A phenylalanine on a helix, with a proline, an isoleucine and several charged side chains nearby, marked the site on our target, a C2H2-type domain-containing protein from Debaryomycetaceae.

The target: MKRLRDDSEPQSLEPTGPTIPPIAGAPIQCPDCLAHFTDYASFELHVYNHNFTCHECNKSFPSKAFLNLHIDENHNPFLKIKQERGEKIFKCFLYSQDGCTKVCSSPKKRRLHMIDKHGYPKTFHFEVVNRGMK

The starting binder, a nanobody: DVQLVESGGGSVQAGGSLRLSCAASGRTYSIEEMAWFRQAPGKEREFVVAIELSDGSTSYADSVKGRFTISVDNAKDTVYLQMNSLKPEDTAVYYCAADTYDFLLDRNVYYWGLGTQVTVSS

The two are predicted to dock like this:
């Protein structure tokens, strides 16, 4: 297979649910810090800010993959340099070394790739990479 | 983490020269490219020059071509910016930046230095 790499595996070091003892009246605990919450809405909003918030512009994103695309396309100065040299910089939303490895020359071409190859609906909010969640 | 420390800034008369250094430290494996940017008061940060560490390829902004030269030491963890024939419009804070590849994340991660002031008097 011409696109397979021997990926020495990024270890998925996801938080697996901390074993911190429950605090009475606030049983929901954040897996990334010591904060506790009384309801899922507050917890969800808090976890949202921990893992998928851009530190440069404070926008929030629906996944780590979208956050990373956002940082690359909006904040990484070297990708702008590469683009000016004619390199393709707009990675597929589902990019992985062992999966789709498509890199597009423009956000418009990436939108078409997502629709044609991955079945994304035309109504998907493709601007989420730039604008974050709204 | 990679830390970038700039040095060599200062004040100089128009037509003069300065040499900036940027030393990368910490986790310096996998630096692919280093660059200089600059920011004058009230303006956006702008590209000055970059060097790809793999092959020494360079690219310069049109405004500095022929006057500025980027180089790198043998260990590829320090870059230099030789600035000749300086003009008042070269006055800015100069920032070093590094582009690294993080094998665990399978993506590039960039770093900025804190910047060094260059002032060119007429």
């Amino acid at each position: 297979m011409k696109r397979l790499r021997d990926d020495s595996e990024p270890q998925s070091l996801e938080p697996t649910g901390p074993t911190i003892p429950p605090i009475a009246g606030a049983p929901i605990q954040c897996p990334d810090c010591l904060a506790h919450f009384t309801d899922y809405a507050s917890f969800e909003l808090h976890v949202y800010n921990h893992n998928f918030t851009c530190h440069e512009c404070n926008k929030s994103f629906p996944s780590k993959a979208f956050l990373n695309l956002h940082i690359d396309e909006n904040h990484n100065p070297f990708l702008k340099i590469k683009q000016e040299r004619g390199e393709k910089i707009f990675k597929c939303f589902l990019y992985s070394q062992d999966g789709c490895t498509k890199v597009c020359s423009s956000p418009k071409k990436r939108r078409l790739h997502m629709i044609d190859k991955h079945g994304y609906p035309k109504t998907f909010h493709f601007e989420v990479v730039n604008r974050g969640m709204k | 983490d990679v830390q970038l420390v700039e040095s060599g800034g200062g004040s100089v008369q128009a037509g003069g020269s300065l040499r900036l250094s940027c030393a990368a430290s910490g986790r310096t494996y996998s630096i692919e490219e280093m660059a200089w940017f600059r920011q004058a008061p009230g303006k956006e940060r702008e590209f000055v020059v970059a060097i790809e560490l793999s092959d020494g390829s360079t690219s310069y902004a049109d405004s500095v071509k022929g006057r500025f030269t980027i180089s790198v030491d043998n260990a590829k963890d320090t870059v230099y910016l030789q600035m000749n024939s300086l003009k008042p419009e070269d006055t800015a804070v100069y920032y070093c930046a590094a582009d690294t590849y993080d094998f665990l994340l399978d993506r590039n991660v960039y770093y900025w230095g804190l910047g060094t002031q260059v002032t060119v008097s007429s």

Numbering runs sequentially along each chain. Every structure and effect on binding here came from prediction, not from a laboratory test.

## Variant 1

We began in the binder's CDR3 with D99G and Y110L. D99 touched target F78 and formed a salt bridge with K82; Y110 hydrogen-bonded to target E56 and lay against I71 and H75 through F78. Affinity was estimated to be far lower than that of the starting design. No reliable pose emerged, leaving the cause uncertain.

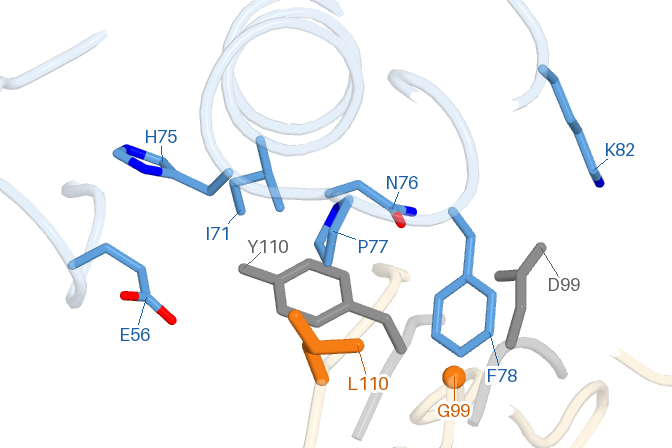
D99G and Y110L near target E56, F78 and K82, with old side chains gray, new ones orange and target residues blue. Dashes in these pictures mark polar contacts in a single prediction; the description keeps to bonds found in a majority of the models.

## Variant 2

E33D and E52K changed CDR1 and CDR2. Both glutamates paired with target R85; E33 also touched F78, while E52 sat near the like-charged E87. The variant behaved as an improved binder in prediction and became the current lead. D33 kept both contacts, and K52 paired with target E87. Turning that repulsion into attraction may have outweighed placing lysine against the positive R85.

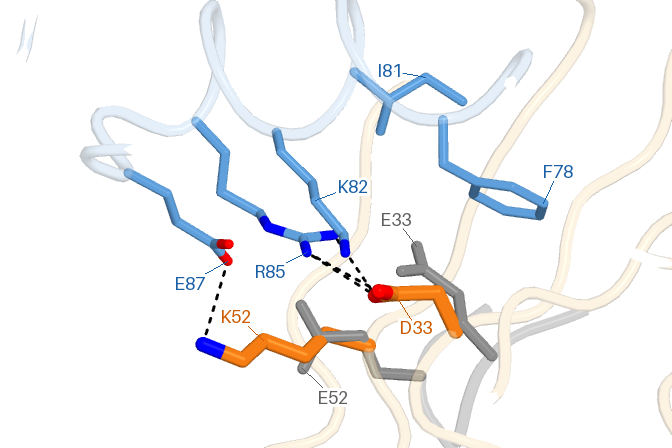
E33D and E52K beside target F78, R85 and E87.

## Variant 3

Next came D99E and D106N. D99 contacted target N76, F78 and K82, while D106 grazed Q97. With these in place, the binder was predicted to bind worse. N106 had no lasting partner. E99 kept its contacts but approached target D72, suggesting a charge penalty in this setting.

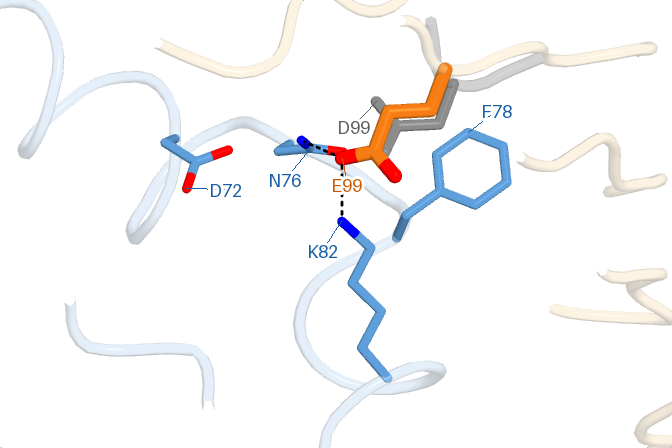
D99E among target D72, N76, F78 and K82.

## Variant 4

L104I and L105N replaced two CDR3 leucines, the first without a regular partner, the second brushing target K64. The complex was expected to be about as stable as before, and neither mutation was kept. Neither new residue engaged the target, so there was probably little to lose.

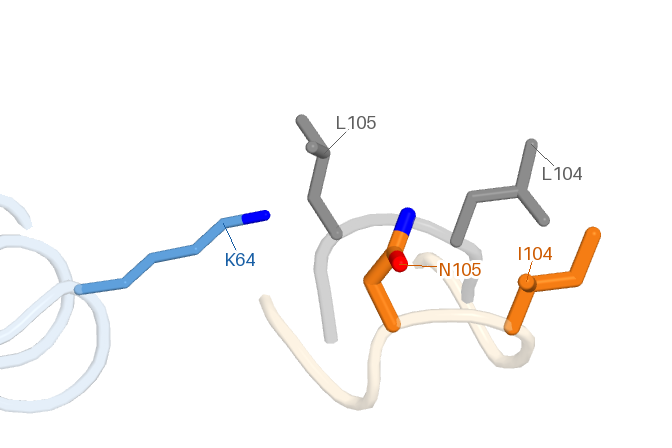
L104I and L105N near target K64.

## Variant 5

L104Y and D106N changed that same unengaged leucine and the aspartate skimming target Q97. Estimated affinity was close to that of the current lead, which stayed. Y104 found no partner, while N106 rested on target Y95 and hydrogen-bonded to its backbone, without evident benefit.

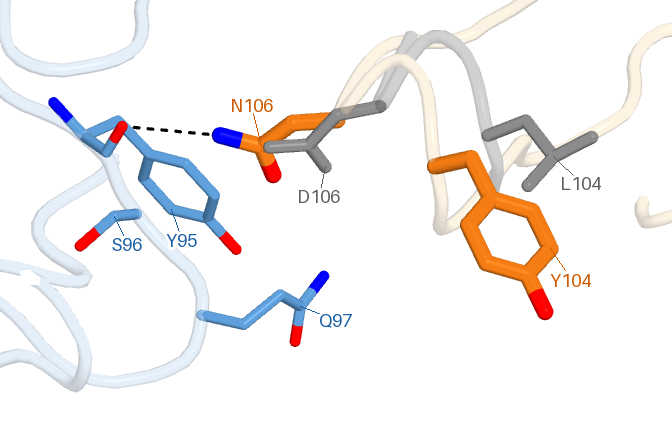
L104Y and D106N near target Y95, S96 and Q97.

## Variant 6

F103R, D106N and N108G came together. F103 had no consistent contact, D106 grazed target Q97, and N108 brushed D72, N76 and K82. The modelled variant behaved as an improved binder and became the current lead.

R103 skimmed target Q97, N106 rested on Y95, and the G108 backbone hydrogen-bonded to D72. Binder Y101, L105 and R107 gained packing against target K91, N68 and I71, respectively. Glycine, small and flexible, may have let the loop settle closer, though its contribution was not isolated.

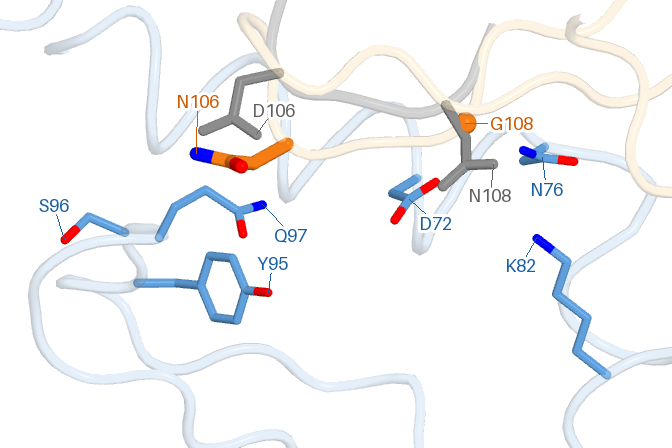
D106N and N108G beside target D72, N76, K82 and Y95.

## Variant 7

A35S, Y101P and Y110R replaced the alanine against target F78, the tyrosine against K91, and the tyrosine contacting E56 and H75 through P77. With these in place, predicted binding was far worse. The binder could not be placed reliably; polarity beside F78, a proline-constrained loop and the added charge were all possible causes.

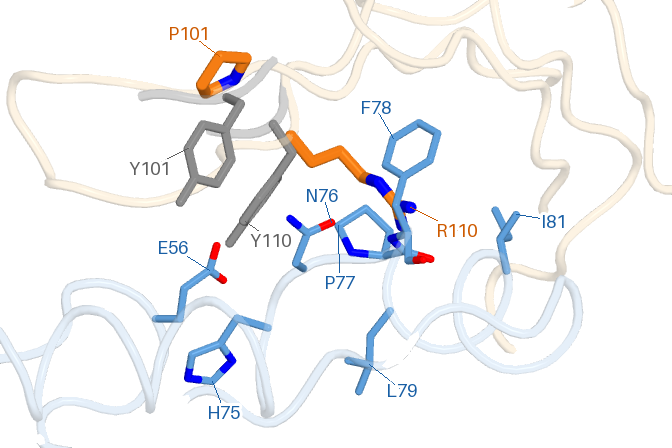
Y101P and Y110R, laid onto the earlier design's pose, near target E56, H75, P77 and F78.

## Variant 8

Y101D, L105P and Y110Q changed those two tyrosines again, along with the leucine lying against target N68. The complex was expected to be far less stable. The pose shifted: D101 lost target K91, P105 kept only a backbone hydrogen bond to N68, and Q110 contacted N76 through F78 but not E56. Lost packing along CDR3 probably contributed.

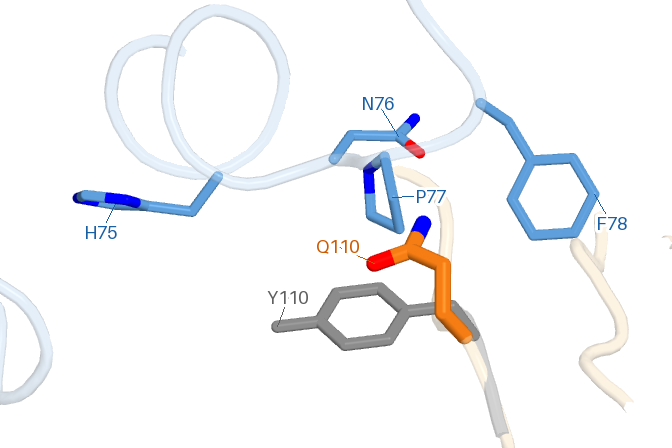
Y110Q near target H75 through F78, with the old binder laid onto the new pose.

## Variant 9

R103T and Y110K replaced the arginine skimming target Q97 and the tyrosine bonded to E56. Affinity was estimated to be far below that of the current lead. T103 had no partner, while K110 formed a salt bridge with target E56 and contacted H75 and P77. That apparently could not offset losses elsewhere, including binder D99's hydrogen bond to target N76.

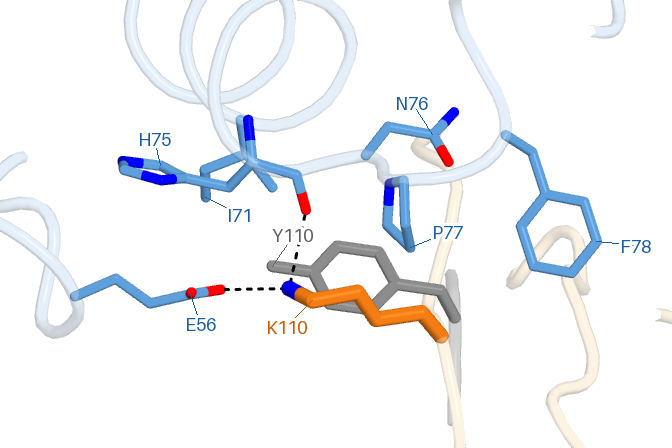
Y110K beside target E56, H75 and P77.

## Variant 10

A50L, L104D and G108N changed the alanine touching target I81, the unengaged leucine, and the glycine bonded to D72. The variant behaved as a compromised binder in prediction. N108 kept the backbone bond and D104 stayed free, but L50 met target F78 in a shifted pose, and binder D33 traded target R85 for K82. Added bulk may have displaced the binder.

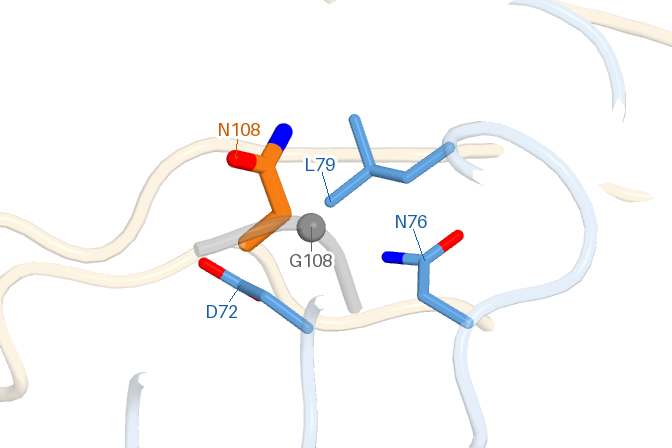
G108N near target D72, N76 and L79.

## Variant 11

K52R, G108A and Y110S followed. K52 lay against target R85 and paired with E87, G108 bonded to D72, and Y110 contacted E56 and H75 through P77. With these mutations, computed binding was far worse. R52 and A108 preserved their contacts, but S110 touched only target P77 and the pose moved. Reduced packing at 110 or crowding at 108 could have been responsible.

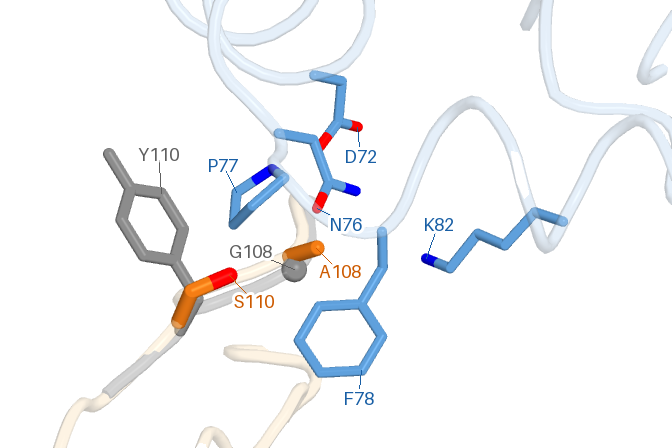
G108A and Y110S near target D72, N76 and P77, with the old binder laid onto the new pose.

## Variant 12

A97S and G108S put serines in place of the alanine against target F78 and the glycine bonded to D72. The complex was expected to be less stable. Both contacts survived, yet binder F37, Y101 and L105 lost packing against target I81, K91 and N68. Even small polar additions may have disturbed the fit.

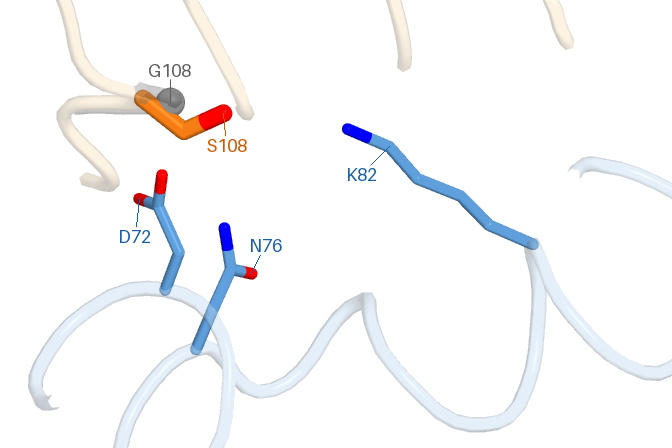
G108S beside target D72, N76 and K82.

## Variant 13

L104I and G108D again changed the free leucine and the glycine at target D72. Estimated affinity was far lower than that of the current lead. I104 remained unengaged; D108 paired with target K82 but lost the backbone bond to D72, and neighboring packing loosened. Since L104I had seemed harmless in variant 4, the likelier culprit was an aspartate beside the acidic D72.

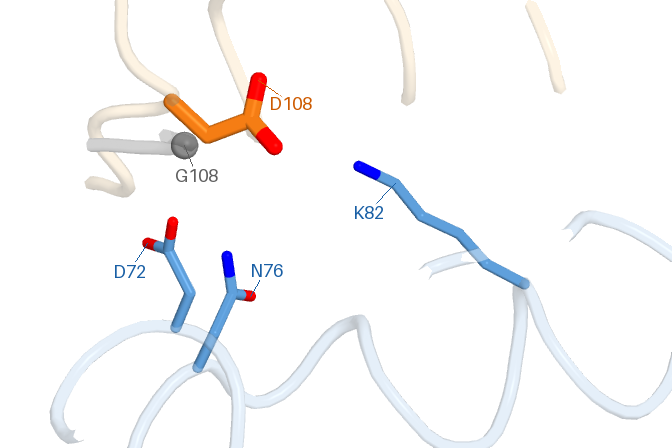
G108D beside target D72, N76 and K82.

## Variant 14

A35L and K52I replaced the alanine on target F78 and the lysine contacting R85 and E87. The modelled variant behaved as a severely compromised binder, with no dependable pose. Leucine may have crowded F78, and isoleucine could not supply the salt bridge to E87.

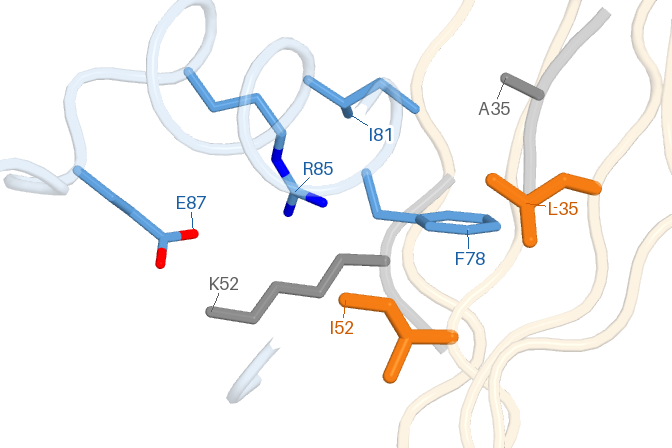
A35L and K52I near target F78, I81, R85 and E87.

## Variant 15

D99E and Y110V changed the aspartate contacting target N76, F78 and K82, and the tyrosine contacting E56 and H75 through P77. With both in place, the binder was predicted to bind better and became the current lead.

E99 kept its contacts, although near target D72, and V110 packed against N76 and F78. Binder Y101 and the N106 backbone gained hydrogen bonds to target K91. Both positions had featured only in setbacks before, so the gain may have depended on this pairing and the surrounding loop.

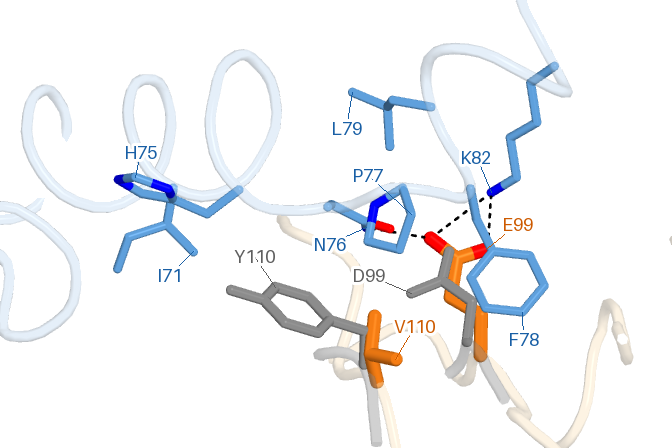
D99E and Y110V among target N76, P77, F78 and K82.

## What this target wanted

That variant was the best overall, predicted to bind far better than the start. It carried E33D, E52K, D99E, F103R, D106N, N108G and Y110V.

Its sequence: DVQLVESGGGSVQAGGSLRLSCAASGRTYSIEDMAWFRQAPGKEREFVVAIKLSDGSTSYADSVKGRFTISVDNAKDTVYLQMNSLKPEDTAVYYCAAETYDRLLNRGVVYWGLGTQVTVSS

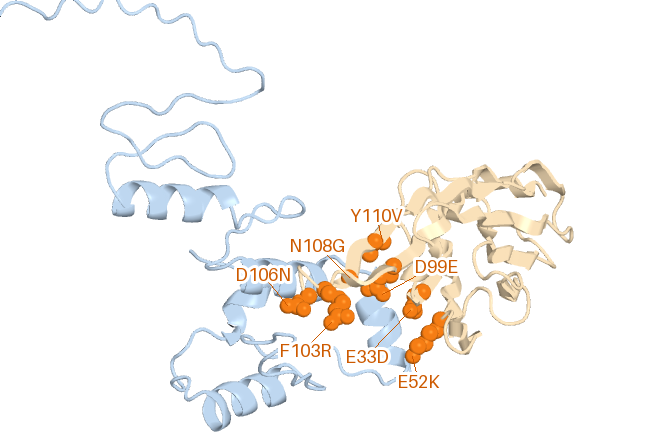
The final complex, target pale blue and binder pale orange, with side chains differing from the start as orange spheres.

The predictions favored a nonpolar center: small alanines at binder 35 and 97 against target F78, binder F47 and A50 against I81, and binder F37 and W112 against P77. Around it they favored complementary charges, with acids at binder 33 and 99 for target R85 and K82, and lysine at 52 for E87.

In CDR3, they favored glycine at 108 against target D72, binder Y101 on K91, N106 on Y95, and L105 and R107 on N68. Binder position 110 suited tyrosine, or valine alongside E99, while 104 seemed tolerant.

They disfavored variants with bulkier or polar replacements for the central alanines, a side chain at 108, or R, K, Q or S at 110, although these always came with other mutations. A new salt bridge was no guarantee of better predicted binding when the surrounding contacts gave way.